Tuning a minibinder against a nuclear transport factor 2 family protein

The target is a nuclear transport factor 2 family protein from Bacteroidota, possibly a single domain of it. All structures and rankings here come from computation, and no binding has been measured.

Target sequence: MESKPTQTTINIQLIKKNNCPMKNYIFYIAVFSISIGSVYSQESEFNSQEIFYELRQKDSLVFNLGFNHCDSTQLRMLLSDDLEFYHDQNGILKSKEILIQSIPNLCKMDYKPIRVLIDNSLQVFPLFSNGKIYGAIQTGIHEFYGEEKDKPRYLTSTAKFTHVWIIEGGEWKLKRILSYDHVIPRK

Starting binder: MSEEEKEEEYFKKIQKLVKYLRENKDLSRKERIEIIKKVAEGFVDPEEAEQFIAFFKIMSLFI

The two are predicted to dock like this:
Amino acid sequence: MESKPTQTTINIQLIKKNNCPMKNYIFYIAVFSISIGSVYSQESEFNSQEIFYELRQKDSLVFNLGFNHCDSTQLRMLLSDDLEFYHDQNGILKSKEILIQSIPNLCKMDYKPIRVLIDNSLQVFPLFSNGKIYGAIQTGIHEFYGEEKDKPRYLTSTAKFTHVWIIEGGEWKLKRILSYDHVIPRK
Amino acid sequence: MSEEEKEEEYFKKIQKLVKYLRENKDLSRKERIEIIKKVAEGFVDPEEAEQFIAFFKIMSLFI
């Protein structure tokens, strides 16, 4: 159990309030942890679960509402002004504005690319500086589909993704989109 | 031509090229990029050409 970052990070996460006595509690907890450790472990998992569910919701706001349903307002609200989008085969985009300006036309065509998150592939790893959360690494697997009027969707690729979320002005912003290891279905 | 008419004509060019690229699945990624650039060279307004290329760039990030 001590191999997880939460063992040392629990005490660092308790230091999220920038309280130096928490270092003493980390070492002290190793002595008392039978009776007290369950309380800290439960709070750590709950806080980690809160971030997980929040960023899962934001992934859906960005990629389902923003991209799949062409809601440029969601994208403008959730994308960092310093956005970079890396694709392992199609290069890099370094402009939030270019992305947002292109979105309305995606829903006006007879063909629409669709992004779908793979259930249970999502993982979130908080990032800390001096005990304070400043962002998170979000990873998973997603599928892309082609959608045409009056036809079933068809799979166009699967890929891994890594998203870097950063807290900017008290709000989570998507700063880096990495979409890689794209595999085209055999047919 | 009004701004609305220019936007409709621009969108029709996008839709036509999307359809062409979908129907020609044997094209390589490099070939698709070159076709997009070649069609963009046909725009009189360089800003429209840049927007055209950018649209296909954005689409390519979601496939």

The starting design has 63 residues in three helices. Helix 1 lies against the target's Lys108, Met109 and Tyr111, and its Arg22 forms a salt bridge with target Glu148. Helix 2 reaches target Gln89 and Asn90 through Arg29. Helix 3 sets Phe55, Ile58, Met59, Leu61 and Phe62 against a largely hydrophobic target surface that includes Phe67, Phe85, Leu93 and Leu106. Each mutant is made from the running best and compared with it.

Mutant 1. What does L61P do near the end of helix 3? Prediction: it ranks far worse, and the starting design stays. Leu61 rests against target Phe85, His87 and Leu93, while proline keeps only His87. The binder's Lys57 and Ser60 also lose backbone-mediated hydrogen bonds to target Asn90. In this pose, proline seems to give up hydrophobic contact for little return.

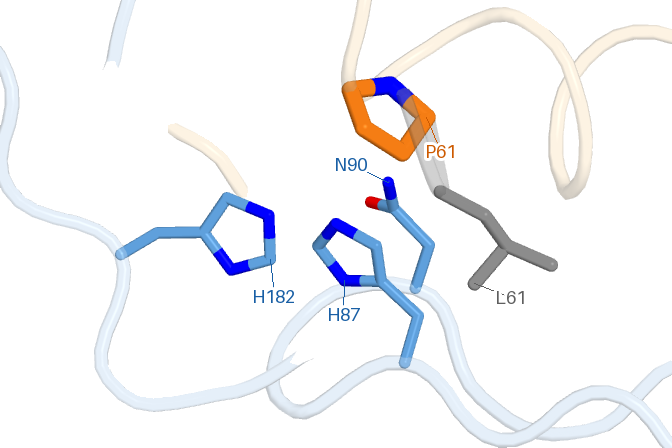
L61P with target His87, Asn90 and His182, the old binder laid onto the new pose; in close-ups the old side chain is gray, the new orange and the target's residues blue. In every panel, a dashed line is a polar contact in that particular model; some don't hold up in repeat predictions, and the text doesn't count them.

Mutant 2. How does I14Q fare in helix 1? Prediction: it ranks better and becomes the running best. Ile14 only grazes target Asn105 and Met109. Glutamine lies against Met109 and hydrogen-bonds to Asn105, a pairing of amides that plausibly explains the gain.

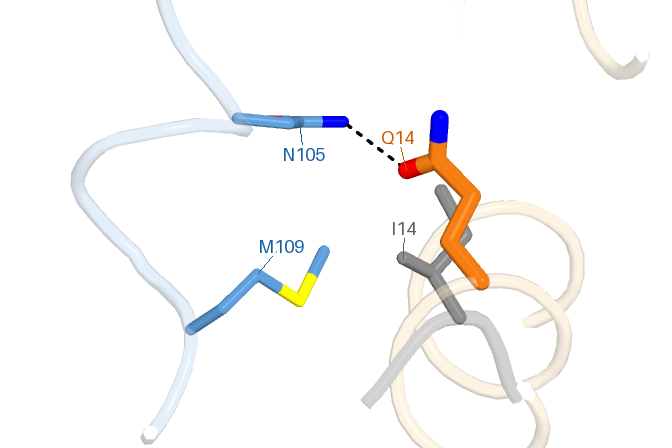
I14Q with target Asn105 and Met109.

Mutant 3. What happens to L61P with Gln14 present? Prediction: this time it ranks better and is carried forward. Position 61 leaves target Phe85, His87 and Asn90 for Phe144, and its backbone hydrogen-bonds to Thr156 and Ser157. The binder's tail apparently finds a seat it misses in mutant 1, though the contacts do not show how Gln14 enables this.

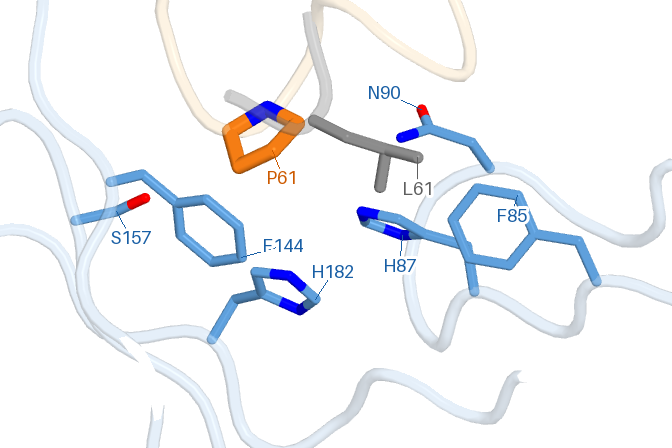
L61P with target Phe85, His87, Asn90, Phe144, Ser157 and His182.

Mutant 4. Does I63L matter at the binder's last residue? Prediction: the rank is about the same, so it is not kept. Both isomers merely brush target Tyr111, leaving their shapes little to act on.

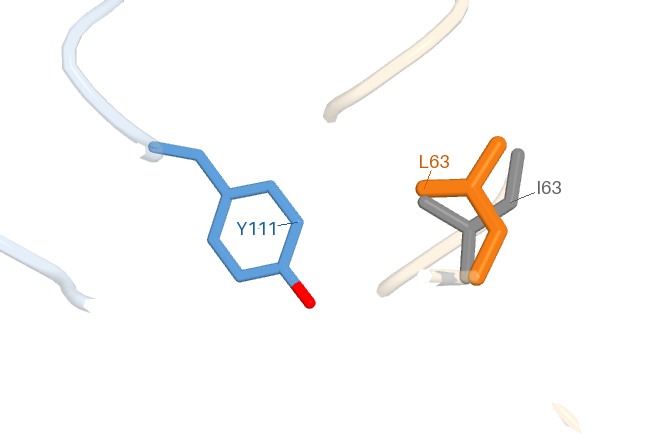
I63L with target Tyr111.

Mutant 5. What about Y10L in helix 1? Prediction: the mutant ranks level and is set aside. Neither side chain does more than skim target Asn105, so the aromatic ring appears dispensable.

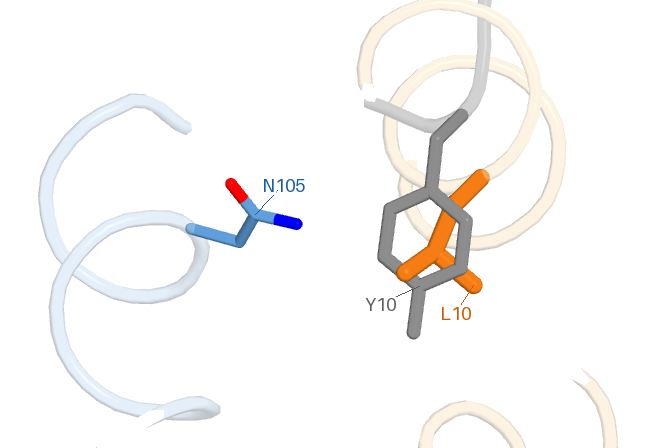
Y10L with target Asn105.

Mutant 6. What follows from F62A at the end of helix 3? Prediction: it ranks worse, and Phe62 stays. Alanine retains contact with target Pro113 and the backbone hydrogen bond to Tyr111, but cannot reach Phe67, Ile114 or Phe144. That lost hydrophobic contact may matter in this background, as may the loss of binder Gln15's hydrogen bond to target Asp110.

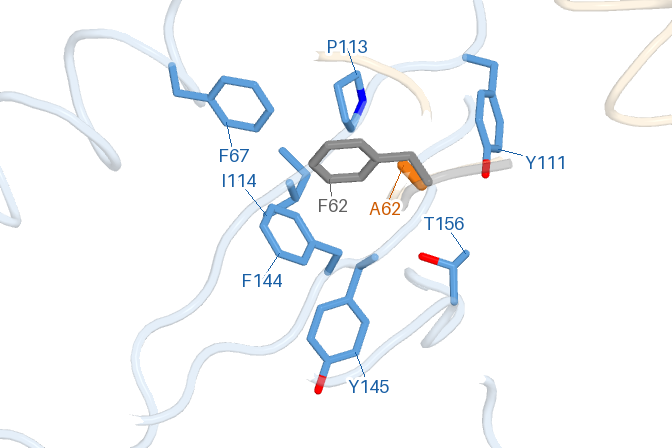
F62A with target Phe67, Tyr111, Pro113, Ile114 and Phe144.

Mutant 7. Does S2T, near the binder's N-terminus, shift the rank? Prediction: hardly at all, and it is dropped. Neither residue has a lasting contact with the target.

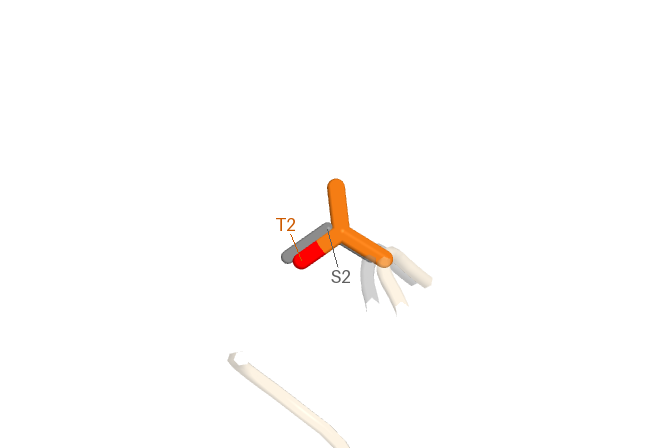
S2T, with no target residue close enough to draw.

Mutant 8. How does K57M compare in helix 3? Prediction: it ranks about the same and is not adopted. Lys57 touches target Asn90 and hydrogen-bonds to the Ile92 backbone. Methionine gives up that bond but spreads across Phe85, His87, Asn90, Ile92 and Leu93, while binder Gln15 loses its bond to target Asp110. The gains and losses may cancel.

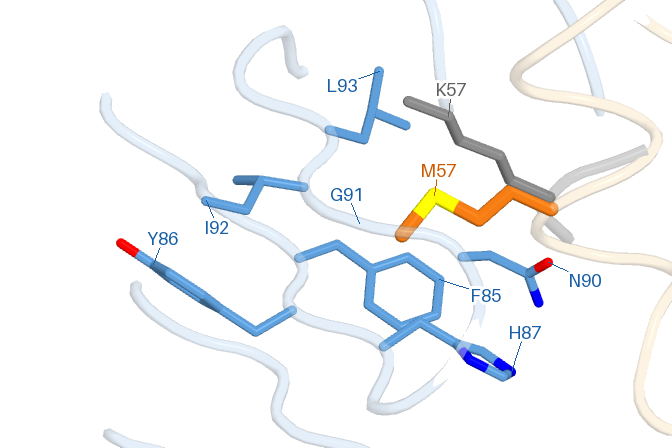
K57M with target Phe85, His87, Asn90, Ile92 and Leu93.

Mutant 9. What does S60L bring to helix 3? Prediction: a worse rank, so serine stays. Ser60 hydrogen-bonds to target Asn90, whereas leucine finds no stable partner. A small hydroxyl probably suits this polar spot better than a bulky hydrocarbon.

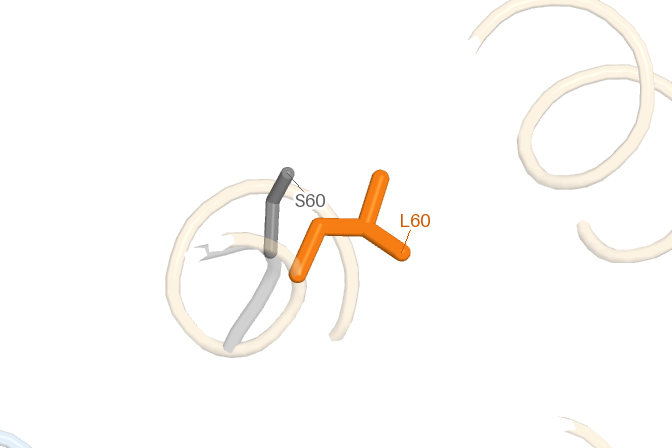
S60L, the old binder laid onto the new pose, with no target residue close enough to draw.

Mutant 10. Where does Q15F in helix 1 land? Prediction: it ranks far worse and is discarded. Gln15 lies against target Met109 and hydrogen-bonds to the Asp110 backbone. Phenylalanine cannot make that bond, but other mutants lose it without a similar fall, so bulk may be the problem. The mutant cannot be placed reliably on the target, leaving the cause uncertain.

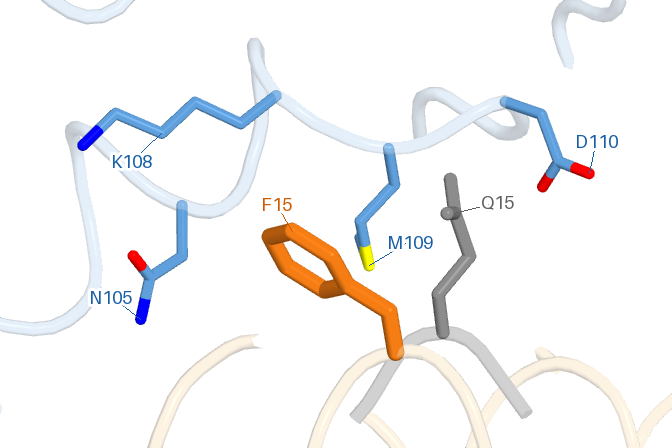
Q15F with target Asn105, Lys108, Met109 and Asp110.

Mutant 11. How do Q51I/K57M perform together in helix 3? Prediction: the pair ranks better, and both join the running best. Gln51 touches target Ile98 and hydrogen-bonds to Gln101; isoleucine fits against Ile98, Gln101 and Ser102, while binder Glu47 takes up a bond to Gln101. Met57 repeats its earlier contacts. Since K57M alone is neutral, Q51I appears to make the difference, though it may need Met57 to do so.

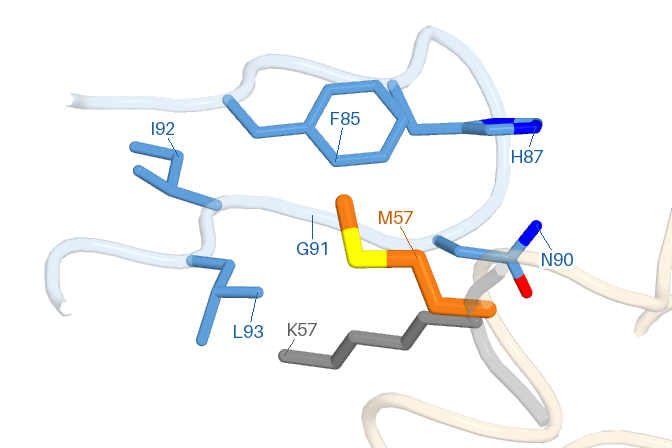
K57M with target Phe85, His87, Asn90, Ile92 and Leu93.

Mutant 12. What comes of F11L/R29H, in helices 1 and 2? Prediction: the rank holds steady, and neither is kept. Leu11 retains target Asn105 and Lys108 but loses Met109, while His29 adds a hydrogen bond to the contact Arg29 has with target Gln89. The effects could be small or offsetting.

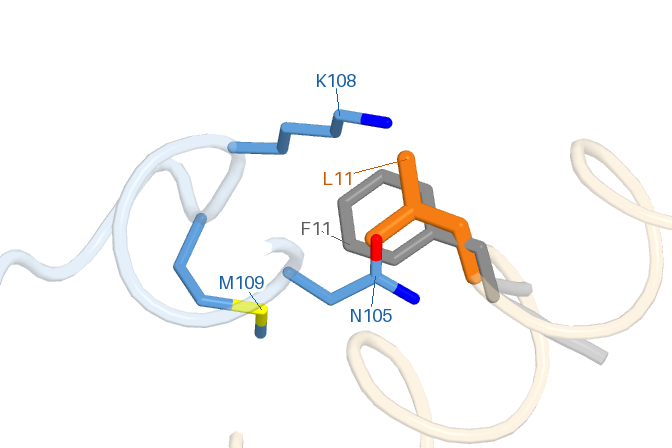
F11L with target Asn105, Lys108 and Met109.

Mutant 13. Does I58L in helix 3 change the standing? Prediction: it roughly ties, so Ile58 remains. Leucine keeps target Phe67 and Leu99 and adds Phe85, Ile103 and Leu106. This hydrophobic patch seems to accept either shape, and wider contact brings no clear reward.

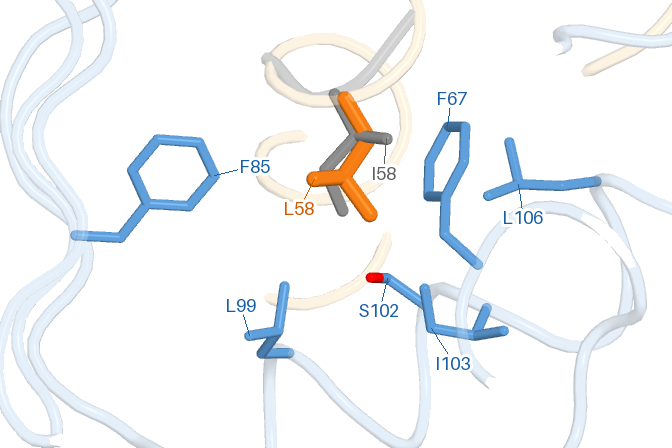
I58L with target Phe67, Phe85, Leu99, Ile103 and Leu106.

Mutant 14. What is the effect of E47V in helix 3? Prediction: little change in rank, and it is not carried forward. Glu47 leans on target Ile98 and hydrogen-bonds to Gln101, while valine scarcely reaches Ile98. Those glutamate contacts look optional.

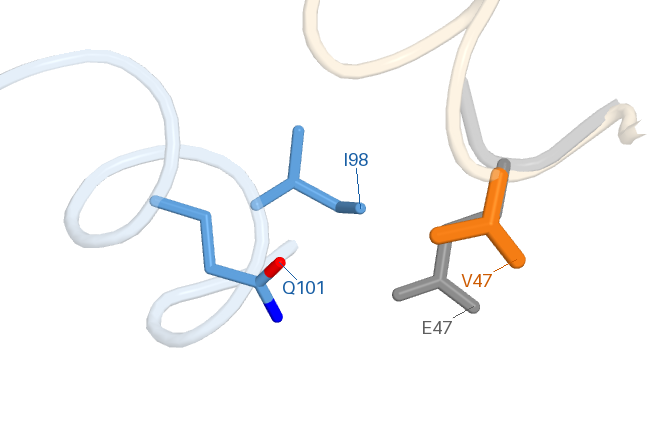
E47V with target Ile98 and Gln101.

Mutant 15. How does F62A fare alongside Ile51 and Met57? Prediction: it now ranks about the same, and Phe62 is retained. Alanine again keeps target Pro113 and the backbone bond to Tyr111, losing Phe67, Ile114, Phe144 and Tyr145. Perhaps the added contacts along helix 3 make the ring less necessary than in mutant 6.

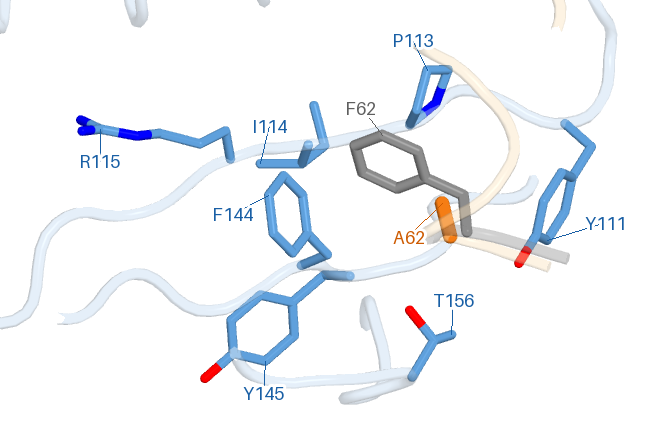
F62A with target Tyr111, Pro113, Ile114, Phe144 and Tyr145.

Mutant 16. And S28T/F62A, which adds a loop mutation? Prediction: the pair ranks on a par with the running best and is dropped. Position 28 has no persistent target contact with either residue, and Ala62 behaves as in mutant 15.

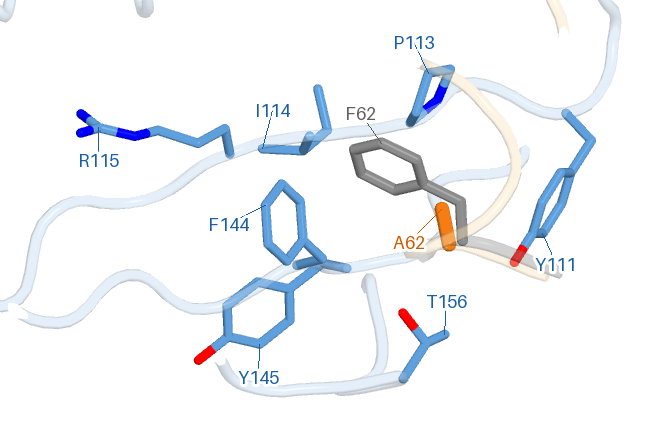
F62A with target Tyr111, Pro113, Ile114, Phe144 and Tyr145.

Mutant 17. What does Q14N/E47D do by shortening two side chains? Prediction: it ranks worse, and neither is kept. Asn14 loses the hydrogen bond to target Asn105; Asp47 loses the one to Gln101 and only grazes Ile98. The tolerance of E47V points toward position 14, but neither mutation is tested alone.

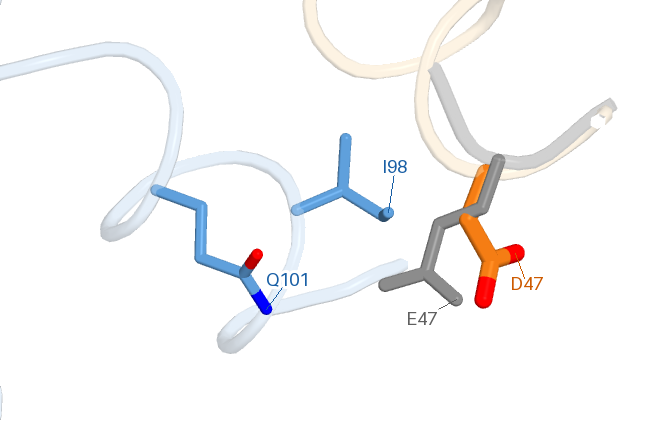
E47D with target Ile98 and Gln101.

The overall best is mutant 11, carrying I14Q/Q51I/K57M/L61P. It ranks far better than the start, and its interface is predicted with confidence.

Final binder: MSEEEKEEEYFKKQQKLVKYLRENKDLSRKERIEIIKKVAEGFVDPEEAEIFIAFFMIMSPFI

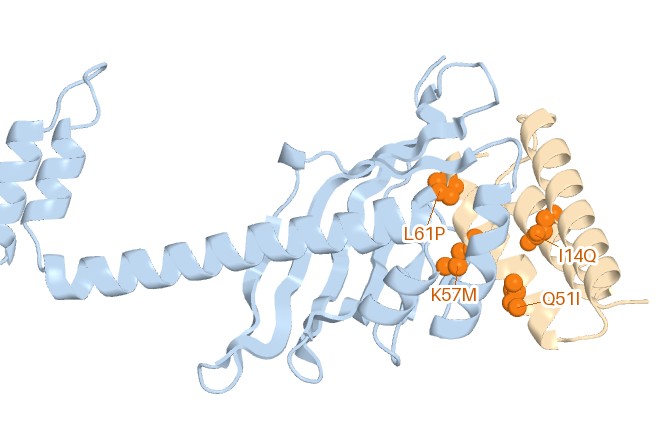
The final complex, with the target pale blue, the binder pale orange and side chains that differ from the start as orange spheres.

Against this target, the predictions favor a hydrophobic helix 3 flanked by polar partners. Ile51 covers target Ile98, Met57 spans Phe85 and Leu93, and isoleucine or leucine at 58 meets Phe67 and Leu99. Binder Phe55 and Met59, never varied, cover target Leu106. At the tip, Pro61 is favored with Gln14 present, and Phe62 is the safer choice although the final background tolerates alanine.

The polar positions favor glutamine at 14 to reach target Asn105, glutamine at 15 beside Met109, and serine at 60 for His87 and Asn90. The predictions argue against phenylalanine at 15, leucine at 60, shortening 14 and 47 together, and proline at 61 in the otherwise unchanged starting design.